The target was the TfoX N-terminal domain-containing protein from Eubacteriales.

Target sequence: MGYPEDGVVQTWLDALQGLNVRVKKMFGCYCLYCDNQPVGWLHEGVLSLREVGLTYLPDHLKRPSPGDSIQEIPIPLDDCHCLWLPQAVQDTADRRKEQGKGPHERKSRG

Starting nanobody sequence: QVQLVESGGGLVQPGGSLRLSCAASGFILEYEVMTWVRQAPGKGPEWIAVIFGSGATGRTDSTKGRFTISRDNAKNTLYLQMTSLKPEDTALYYCAKDDGSGGELSFDYRGPGTQVTVSS

Predicted complex (target, then binder):
């Protein structure tokens, strides 16, 4: 349920210290933003990072299939101090911005 | 060109149901945090529901579970299913893309809204 959730949210924020991150409380969870891009959300000690095609995440993380209705990678609290985490959050922000707008370059003719 | 265009509002009797739609163009709705917001005359805007880029959702307690946000990524369209409507639900309803600034009710884009009027 979220009883120690404020302390858990702070643990995640501490692990991401050095990035431009903020949380925005939304109906019992916290949306995590990096560089003003929504990169995931925090609930019950899990950071659910938006799937954006990162290739270096460890294999134990559960990846969604492309057809799944929910496209996120749950990252357990035990991983919050892993060295790949800050880069994963920053890269998610960068790719989310690019993917959310799509490539602006149009191919003429097929 | 980013556009959000709501539809599905109208006049309904108390206890009725409506499904609001929000057609998005110019961005991929699935990657964004999308919300439904309502604003009654003389009141401030009120968050109703959120859907995260992953598909996970949240909603305000103030509607007592009567409103459900959803989306169809293939159609790039957001929905708000409203049931058991009450006169206090009368408001302009609009969809919005959250902007990541950290401030509540701060959006990159919002639609012009669709009016829902529940007769008392």
């Amino acid at each position: 349920m979220g009883y120690p959730e404020d302390g858990v949210v702070q643990t995640w924020l501490d692990a991401l210290q050095g990035l431009n991150v903020r949380v925005k409380k939304m109906f019992g969870c916290y949306c995590l933003y990096c560089d003003n891009q929504p990169v995931g959300w925090l609930h019950e000690g899990v950071l659910s990072l938006r799937e954006v095609g990162l290739t270096y995440l460890p294999d134990h993380l559960k990846r969604p299939s492309p057809g799944d209705s929910i496209q996120e990678i749950p990252i357990p609290l035990d991983d919050c101090h892993c060295l790949w985490l800050p880069q994963a959050v920053q890269d998610t922000a960068d790719r989310r911005k690019e993917q959310g707008k799509g490539p602006h370059e149009r191919k003429s003719r097929g | 060109q980013v556009q959000l265009v709501e539809s599905g509002g109208g006049l309904v009797q108390p206890g009725g149901s409506l499904r609001l739609s929000c057609a998005a163009s110019g961005f991929i709705l699935e990657y964004e945090v999308m919300t439904w917001v309502r604003q009654a005359p003389g009141k401030g805007p009120e968050w109703i529901a959120v859907i995260f880029g992953s598909g996970a959702t949240g909603r305000t307690d103030s509607t007592k579970g009567r409103f459900t946000i959803s989306r169809d990524n293939a159609k790039n369209t957001l929905y708000l299913q409203m049931t058991s409507l009450k006169p206090e639900d009368t408001a302009l309803y609009y969809c919005a893309k959250d902007d990541g600034s950290g401030g509540e009710l701060s959006f990159d884009y919002r639609g012009p809204g669709t009016q829902v009027t529940v007769s008392s």

All structures and binding outcomes described here are computed predictions, with no experimental measurements behind them.

## Variant 1: G102Y

The starting nanobody was the first parent, the design to be beaten. Its CDR3 residue G102, which grazed target K24, was mutated to tyrosine. Relative to the parent, G102Y made the predicted interaction far weaker. The variant could not be placed reliably on the target, perhaps because the loop needed glycine's small size or flexibility.

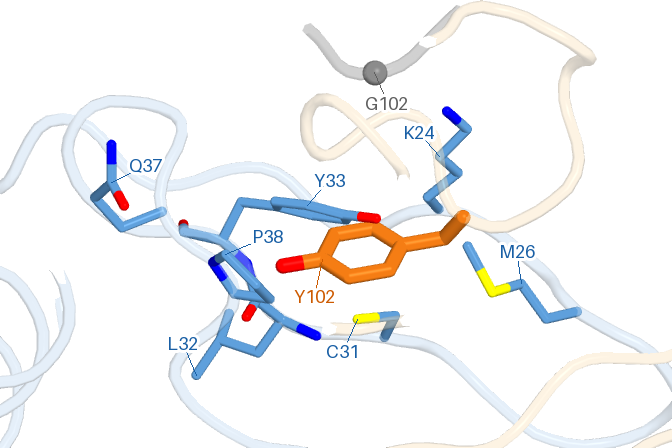
G102Y overlaid on the parent's pose near target K24, M26 and Y33, with the old side chain gray, the new one orange and target residues blue. Dashes in these pictures mark polar contacts in a single prediction; only those that persist from model to model count as bonds in the text.

## Variant 2: G102W

Tryptophan replaced the same glycine beside target K24. Were the binder to take on G102W, the expected result would be a large loss of binding. No dependable pose emerged, again suggesting that a large ring did not suit this part of the loop.

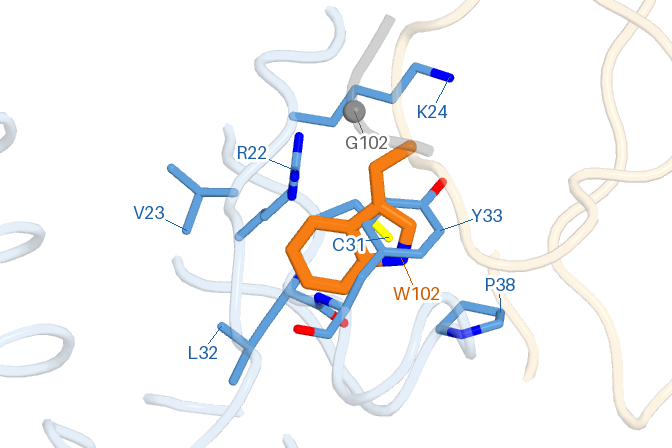
G102W overlaid on the parent's pose near target R22, K24 and Y33.

## Variant 3: R59E+G100L

In the parent, R59 of CDR2 brushed target F27, and G100 of CDR3 brushed target Y33. Due to R59E+G100L, the modelled interaction was severely undermined. The new contacts were uncertain, and either the charge reversal or the added bulk could have been responsible.

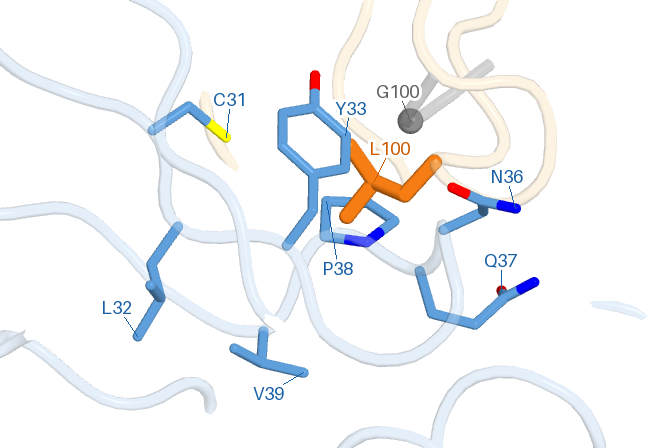
G100L overlaid on the parent's pose near target Y33, N36 and P38.

## Variant 4: S54Q+G100M

S54 in CDR2 lay against target Q71 and E72, hydrogen bonding to both, backbone to backbone in the case of Q71. Binder G100 only just reached target Y33. Versus the parent, S54Q+G100M was predicted to bind far worse. Its placement was unresolved. Glutamine may have been too long for the serine's niche, although methionine could also have been at fault.

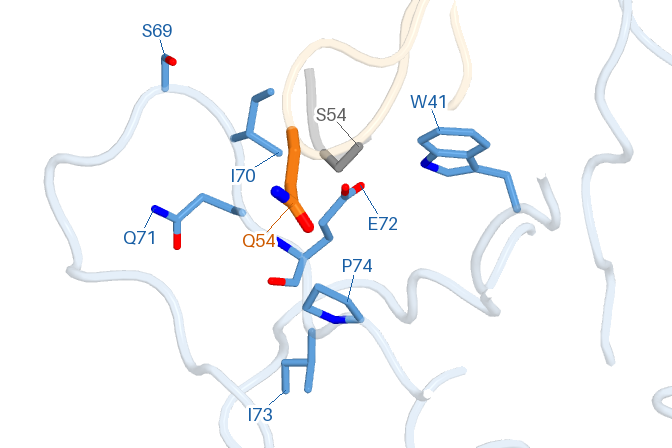
S54Q overlaid on the parent's pose near target Q71 and E72.

## Variant 5: E32R+S101I

E32 in CDR1 formed a salt bridge with target R96, while S101 in CDR3 grazed target R22. Prediction placed E32R+S101I far below the parent. No reliable complex emerged. Repulsion between binder R32 and target R96 was a plausible cause, but neither mutation was tested alone.

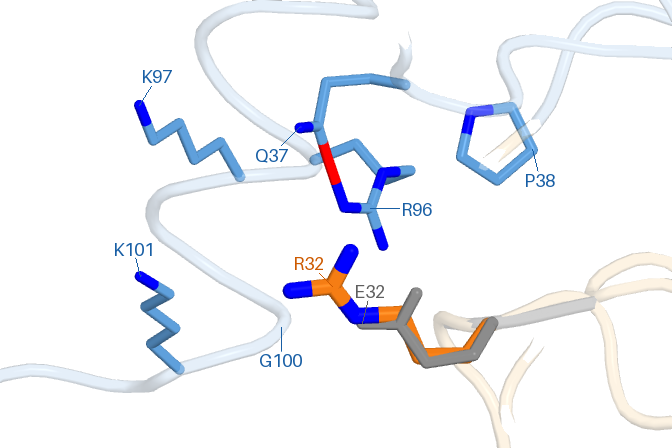
E32R overlaid on the parent's pose near target R96 and K97.

## Variant 6: F52D

F52 in CDR2 rested against target C29, C31 and W41. Against this target, F52D made for a far worse predicted binder. The pose was uncertain, but aspartate would probably pay heavily for shedding water against such a nonpolar patch.

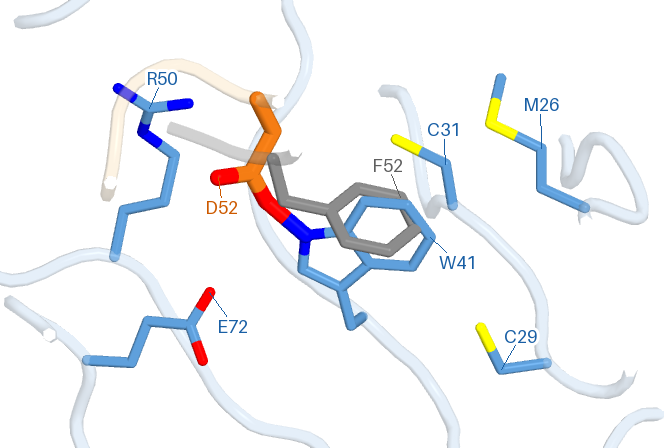
F52D with target C29, C31 and W41.

## Variant 7: I28T+G102I

I28 in CDR1 lightly touched target Q99 and G100, as binder G102 did target K24. Relative to the parent, I28T+G102I made the computed interaction much weaker. No trustworthy contacts were obtained. The loss fitted a preference for glycine at binder position 102, though I28T may have contributed.

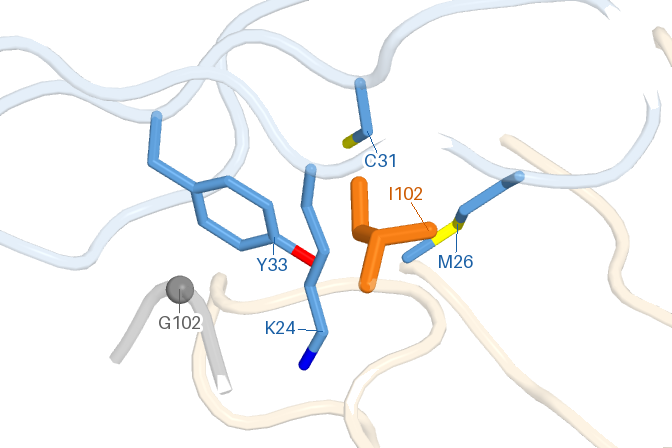
G102I overlaid on the parent's pose near target K24, M26 and Y33.

## Variant 8: A56L

The methyl group of A56 in CDR2 sat against target W41. Were the binder to adopt A56L, the predicted result would be a loss of binding. The variant had no well-defined pose, and leucine may simply have overfilled the space beside the tryptophan.

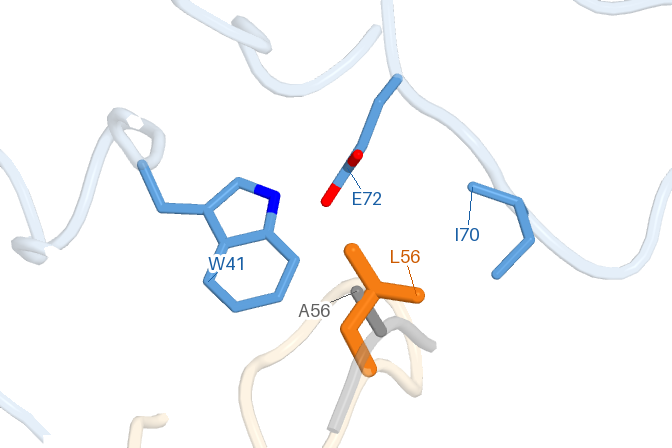
A56L with target W41, I70 and E72.

## Variant 9: E30G+S101G

E30 in CDR1 made a salt bridge with target R50, and binder S101 skimmed target R22. Due to E30G+S101G, the predicted interaction was undermined. Its geometry was left in doubt. Removing the charge pair, loosening two loops with glycine, or both could have accounted for the loss.

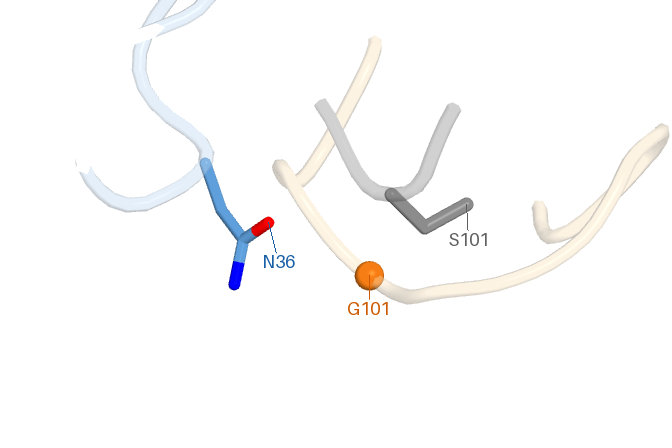
S101G overlaid on the parent's pose near target N36.

## Variant 10: S101Y

Binder S101, in marginal contact with target R22, was next mutated alone. Versus the parent, S101Y was expected to bind worse. No firm pose was available to explain why, but the result showed that a residue with little contact need not be free to change.

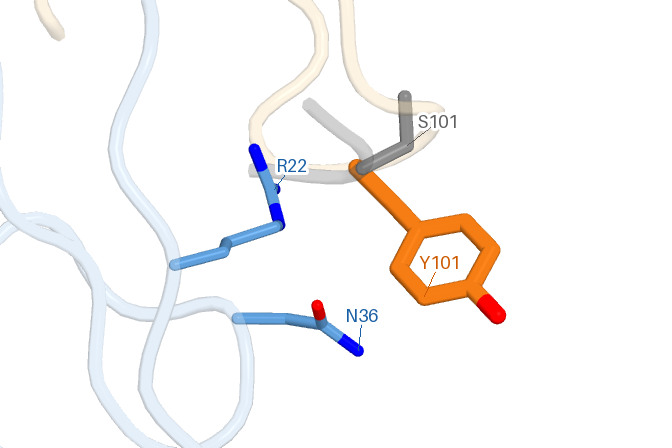
S101Y with target R22 and N36.

## Variant 11: E32D+G102Y

This pair shortened binder E32, the salt-bridge partner of target R96, and again put tyrosine in place of G102 near target K24. The calculation placed E32D+G102Y below the parent. The drop was milder than with G102Y alone, a difference that remained unexplained without a reliable pose.

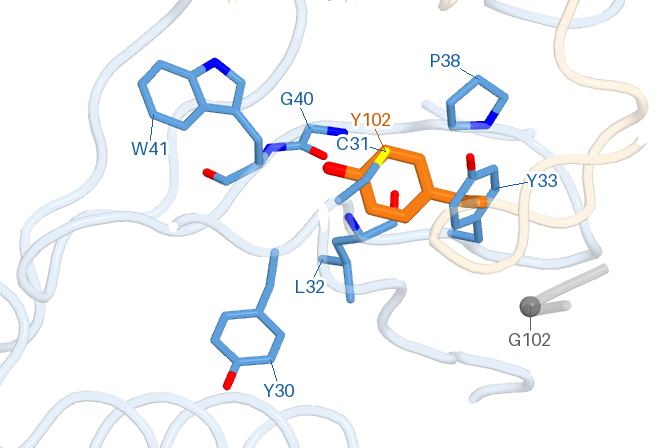
G102Y overlaid on the parent's pose near target Y33, P38 and W41.

## Variant 12: E32R+G103Y

Binder E32 paired with target R96, and the backbone of G103 in CDR3 hydrogen bonded to target K24. E32R+G103Y made for a much worse binder in the prediction. The complex was poorly defined. Each mutation plausibly disturbed a polar contact, so neither could be singled out.

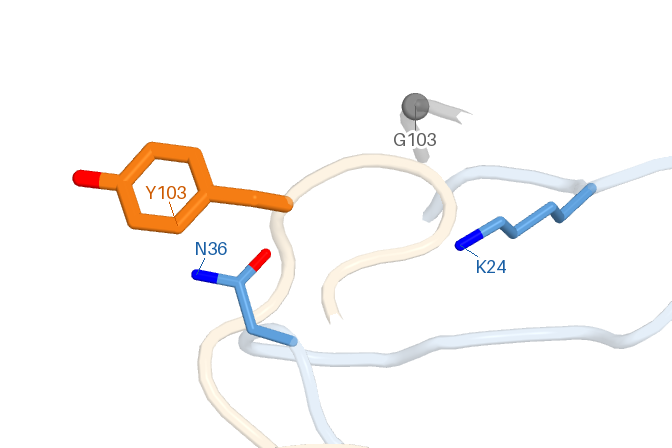
G103Y overlaid on the parent's pose near target K24 and N36.

## Variant 13: G100P

The parent was still the starting nanobody, whose G100 made only glancing contact with target Y33. Relative to it, G100P made the predicted interaction stronger, and the variant became the new parent.

P100 nestled against target Y33 and N36 and made a backbone hydrogen bond to target R22. The backbones of binder D99 and G102 gained hydrogen bonds to target K24 and R22, respectively, and binder E104 gained one to the backbone of target K25. Framework W47 lost its contact with target K24. Proline restricts backbone rotation, so it probably held CDR3 in a shape that let several neighbors bond at once.

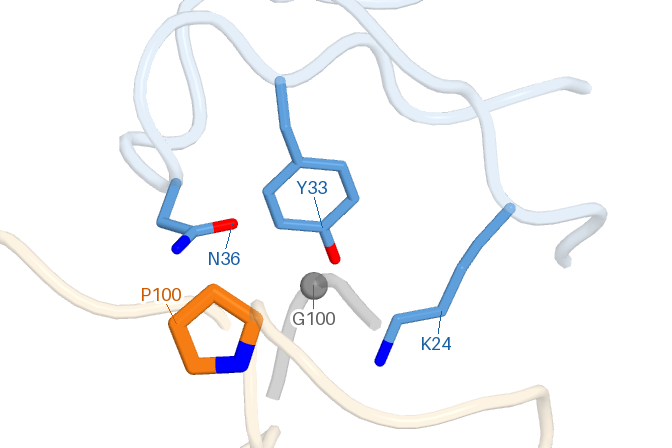
G100P with target K24, Y33 and N36.

## Variant 14: Y31D+D98Q

Y31 in CDR1 lay against target R96, Q99 and G100, with a backbone hydrogen bond to R96. D98 in CDR3 made a salt bridge with target K24 and a hydrogen bond to target Y33. Were the parent to take on Y31D+D98Q, a large loss of binding would be expected. No credible pose remained, possibly because aromatic packing and a charge pair had been removed together.

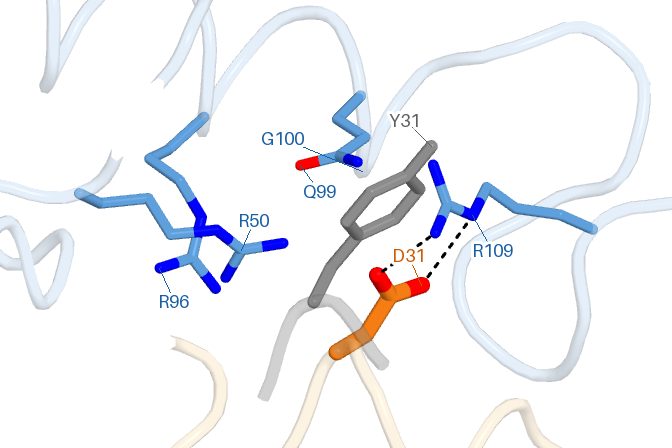
Y31D with target R50, R96 and Q99.

## Variant 15: F52L+G55R

In CDR2, F52 contacted target M26, C29, C31 and W41, while G55 grazed target S69 and I70. Due to F52L+G55R, the modelled interaction was reinforced, and both mutations joined G100P in the parent.

The pose shifted. L52 met target P38 and W41, with a backbone hydrogen bond to W41, while R55 lay along target C29, W41 and H43 and hydrogen bonded to H43. Binder E30 gained a backbone hydrogen bond to target R50, and binder V50 gained packing against target M26. Binder S54 traded its bond to the backbone of target Q71 for one to that of S69. Binder A56 and T60 lost their packing against target W41 and F27, respectively.

A smaller but still nonpolar leucine and a long arginine may together have reseated CDR2 around the tryptophan. Their separate contributions were unknown.

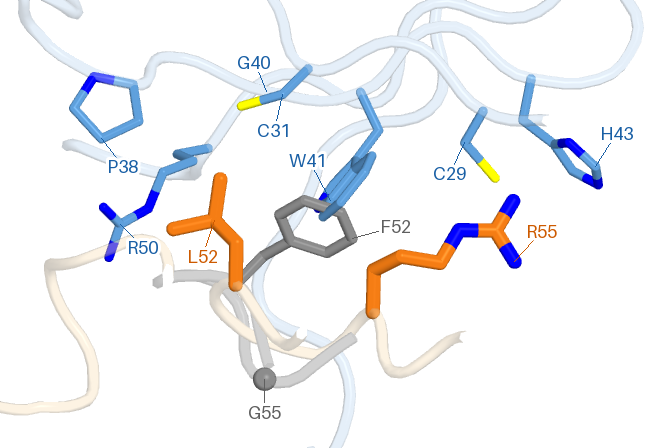
F52L+G55R with target C29, P38, W41 and H43.

## Variant 16: G53N+S101A

G53 in CDR2 lightly touched target E72, and binder S101 brushed target R22 and N36. Prediction put G53N+S101A far below the parent.

N53 pressed against target R50 and E72, whereas A101 kept the same faint contacts. Binder R55 gained a salt bridge with target E72 but lost its packing against target H43, and binder S54 lost its hydrogen bond to E72. Asparagine may have crowded this polar network, although an effect of alanine could not be excluded.

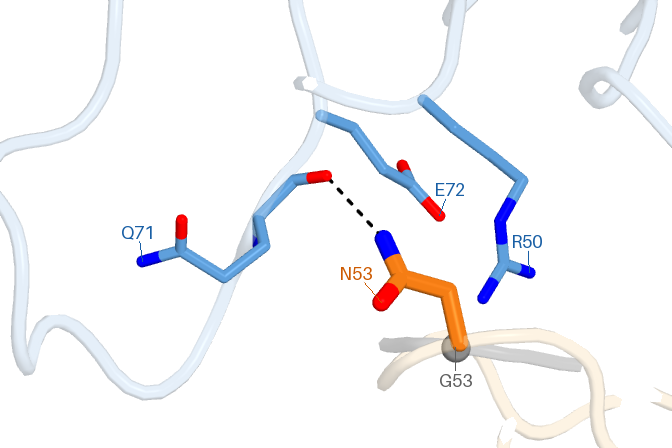
G53N with target R50, Q71 and E72.

## Variant 17: Y31R

In the current parent, Y31 leaned on target R96. Y31R made for a worse predicted binder. R31 contacted target R96 and Q99 and hydrogen bonded to the Q99 backbone, while binder E30 gained a salt bridge with R96. However, the new positive charge lay close to that of target R96, and repulsion probably outweighed these gains.

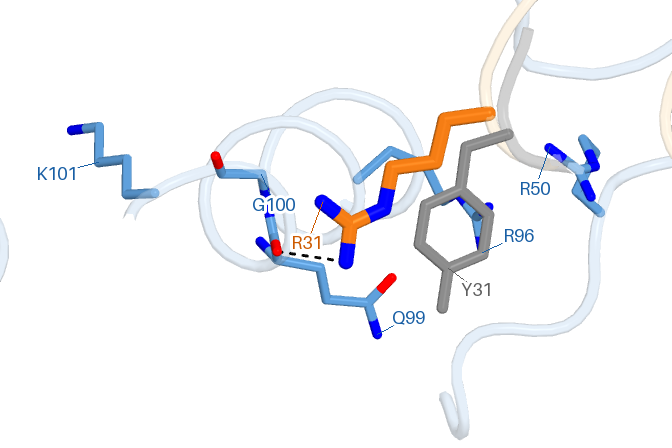
Y31R with target R50, R96 and Q99.

## Variant 18: L105F

L105 in CDR3 had no consistent contact with the target. Relative to the parent, L105F made the computed interaction stronger, and the mutation was kept. F105 settled against target F27, suggesting that its broad ring reached an aromatic surface that leucine could not hold.

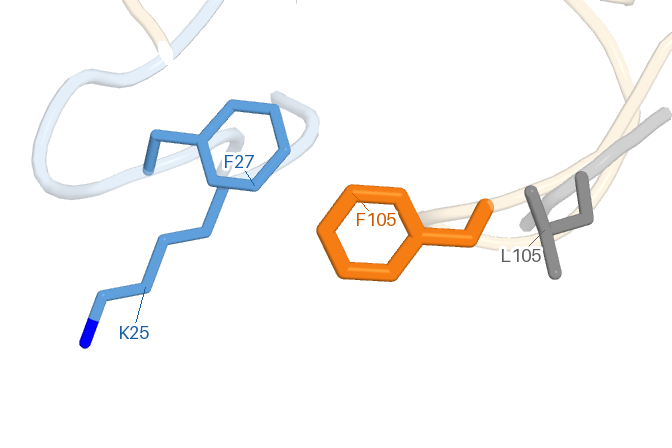
L105F with target K25 and F27.

## The resulting design

The best design overall was F52L+G55R+G100P+L105F. It was predicted to bind far better than the starting nanobody, and its interface was modelled with confidence.

Final sequence: QVQLVESGGGLVQPGGSLRLSCAASGFILEYEVMTWVRQAPGKGPEWIAVILGSRATGRTDSTKGRFTISRDNAKNTLYLQMTSLKPEDTALYYCAKDDPSGGEFSFDYRGPGTQVTVSS

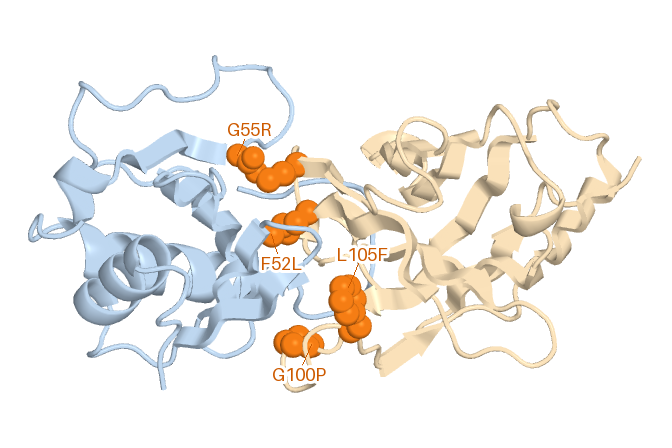
The final complex, with the target pale blue, the binder pale orange and the side chains of F52L+G55R+G100P+L105F as orange spheres.

For this target, the predictions favored a CDR3 shaped to hydrogen bond through its backbone to target R22 and K24. That meant proline at binder position 100, against target Y33 and N36, with glycines retained at 102 and 103. Acidic binder D98 paired with target K24, and aromatic F105 joined binder V50, T57 and R59 around target F27.

In CDR2, they favored nonpolar L52 together with long R55 against target W41, and retained the small, polar S54 for target E72. In CDR1, acidic E30 paired with target R50, uncharged aromatic Y31 lay against target R96, and nonpolar V33 covered target M26, Y33 and P38.

The predictions argued against large side chains at binder positions 56, 101 and 102, a negative charge at 52, and a positive charge beside target R96. Replacing binder G53 or G103, or removing the negative charge at 30, 32 or 98, also appeared unfavorable, though that evidence came only from paired mutations.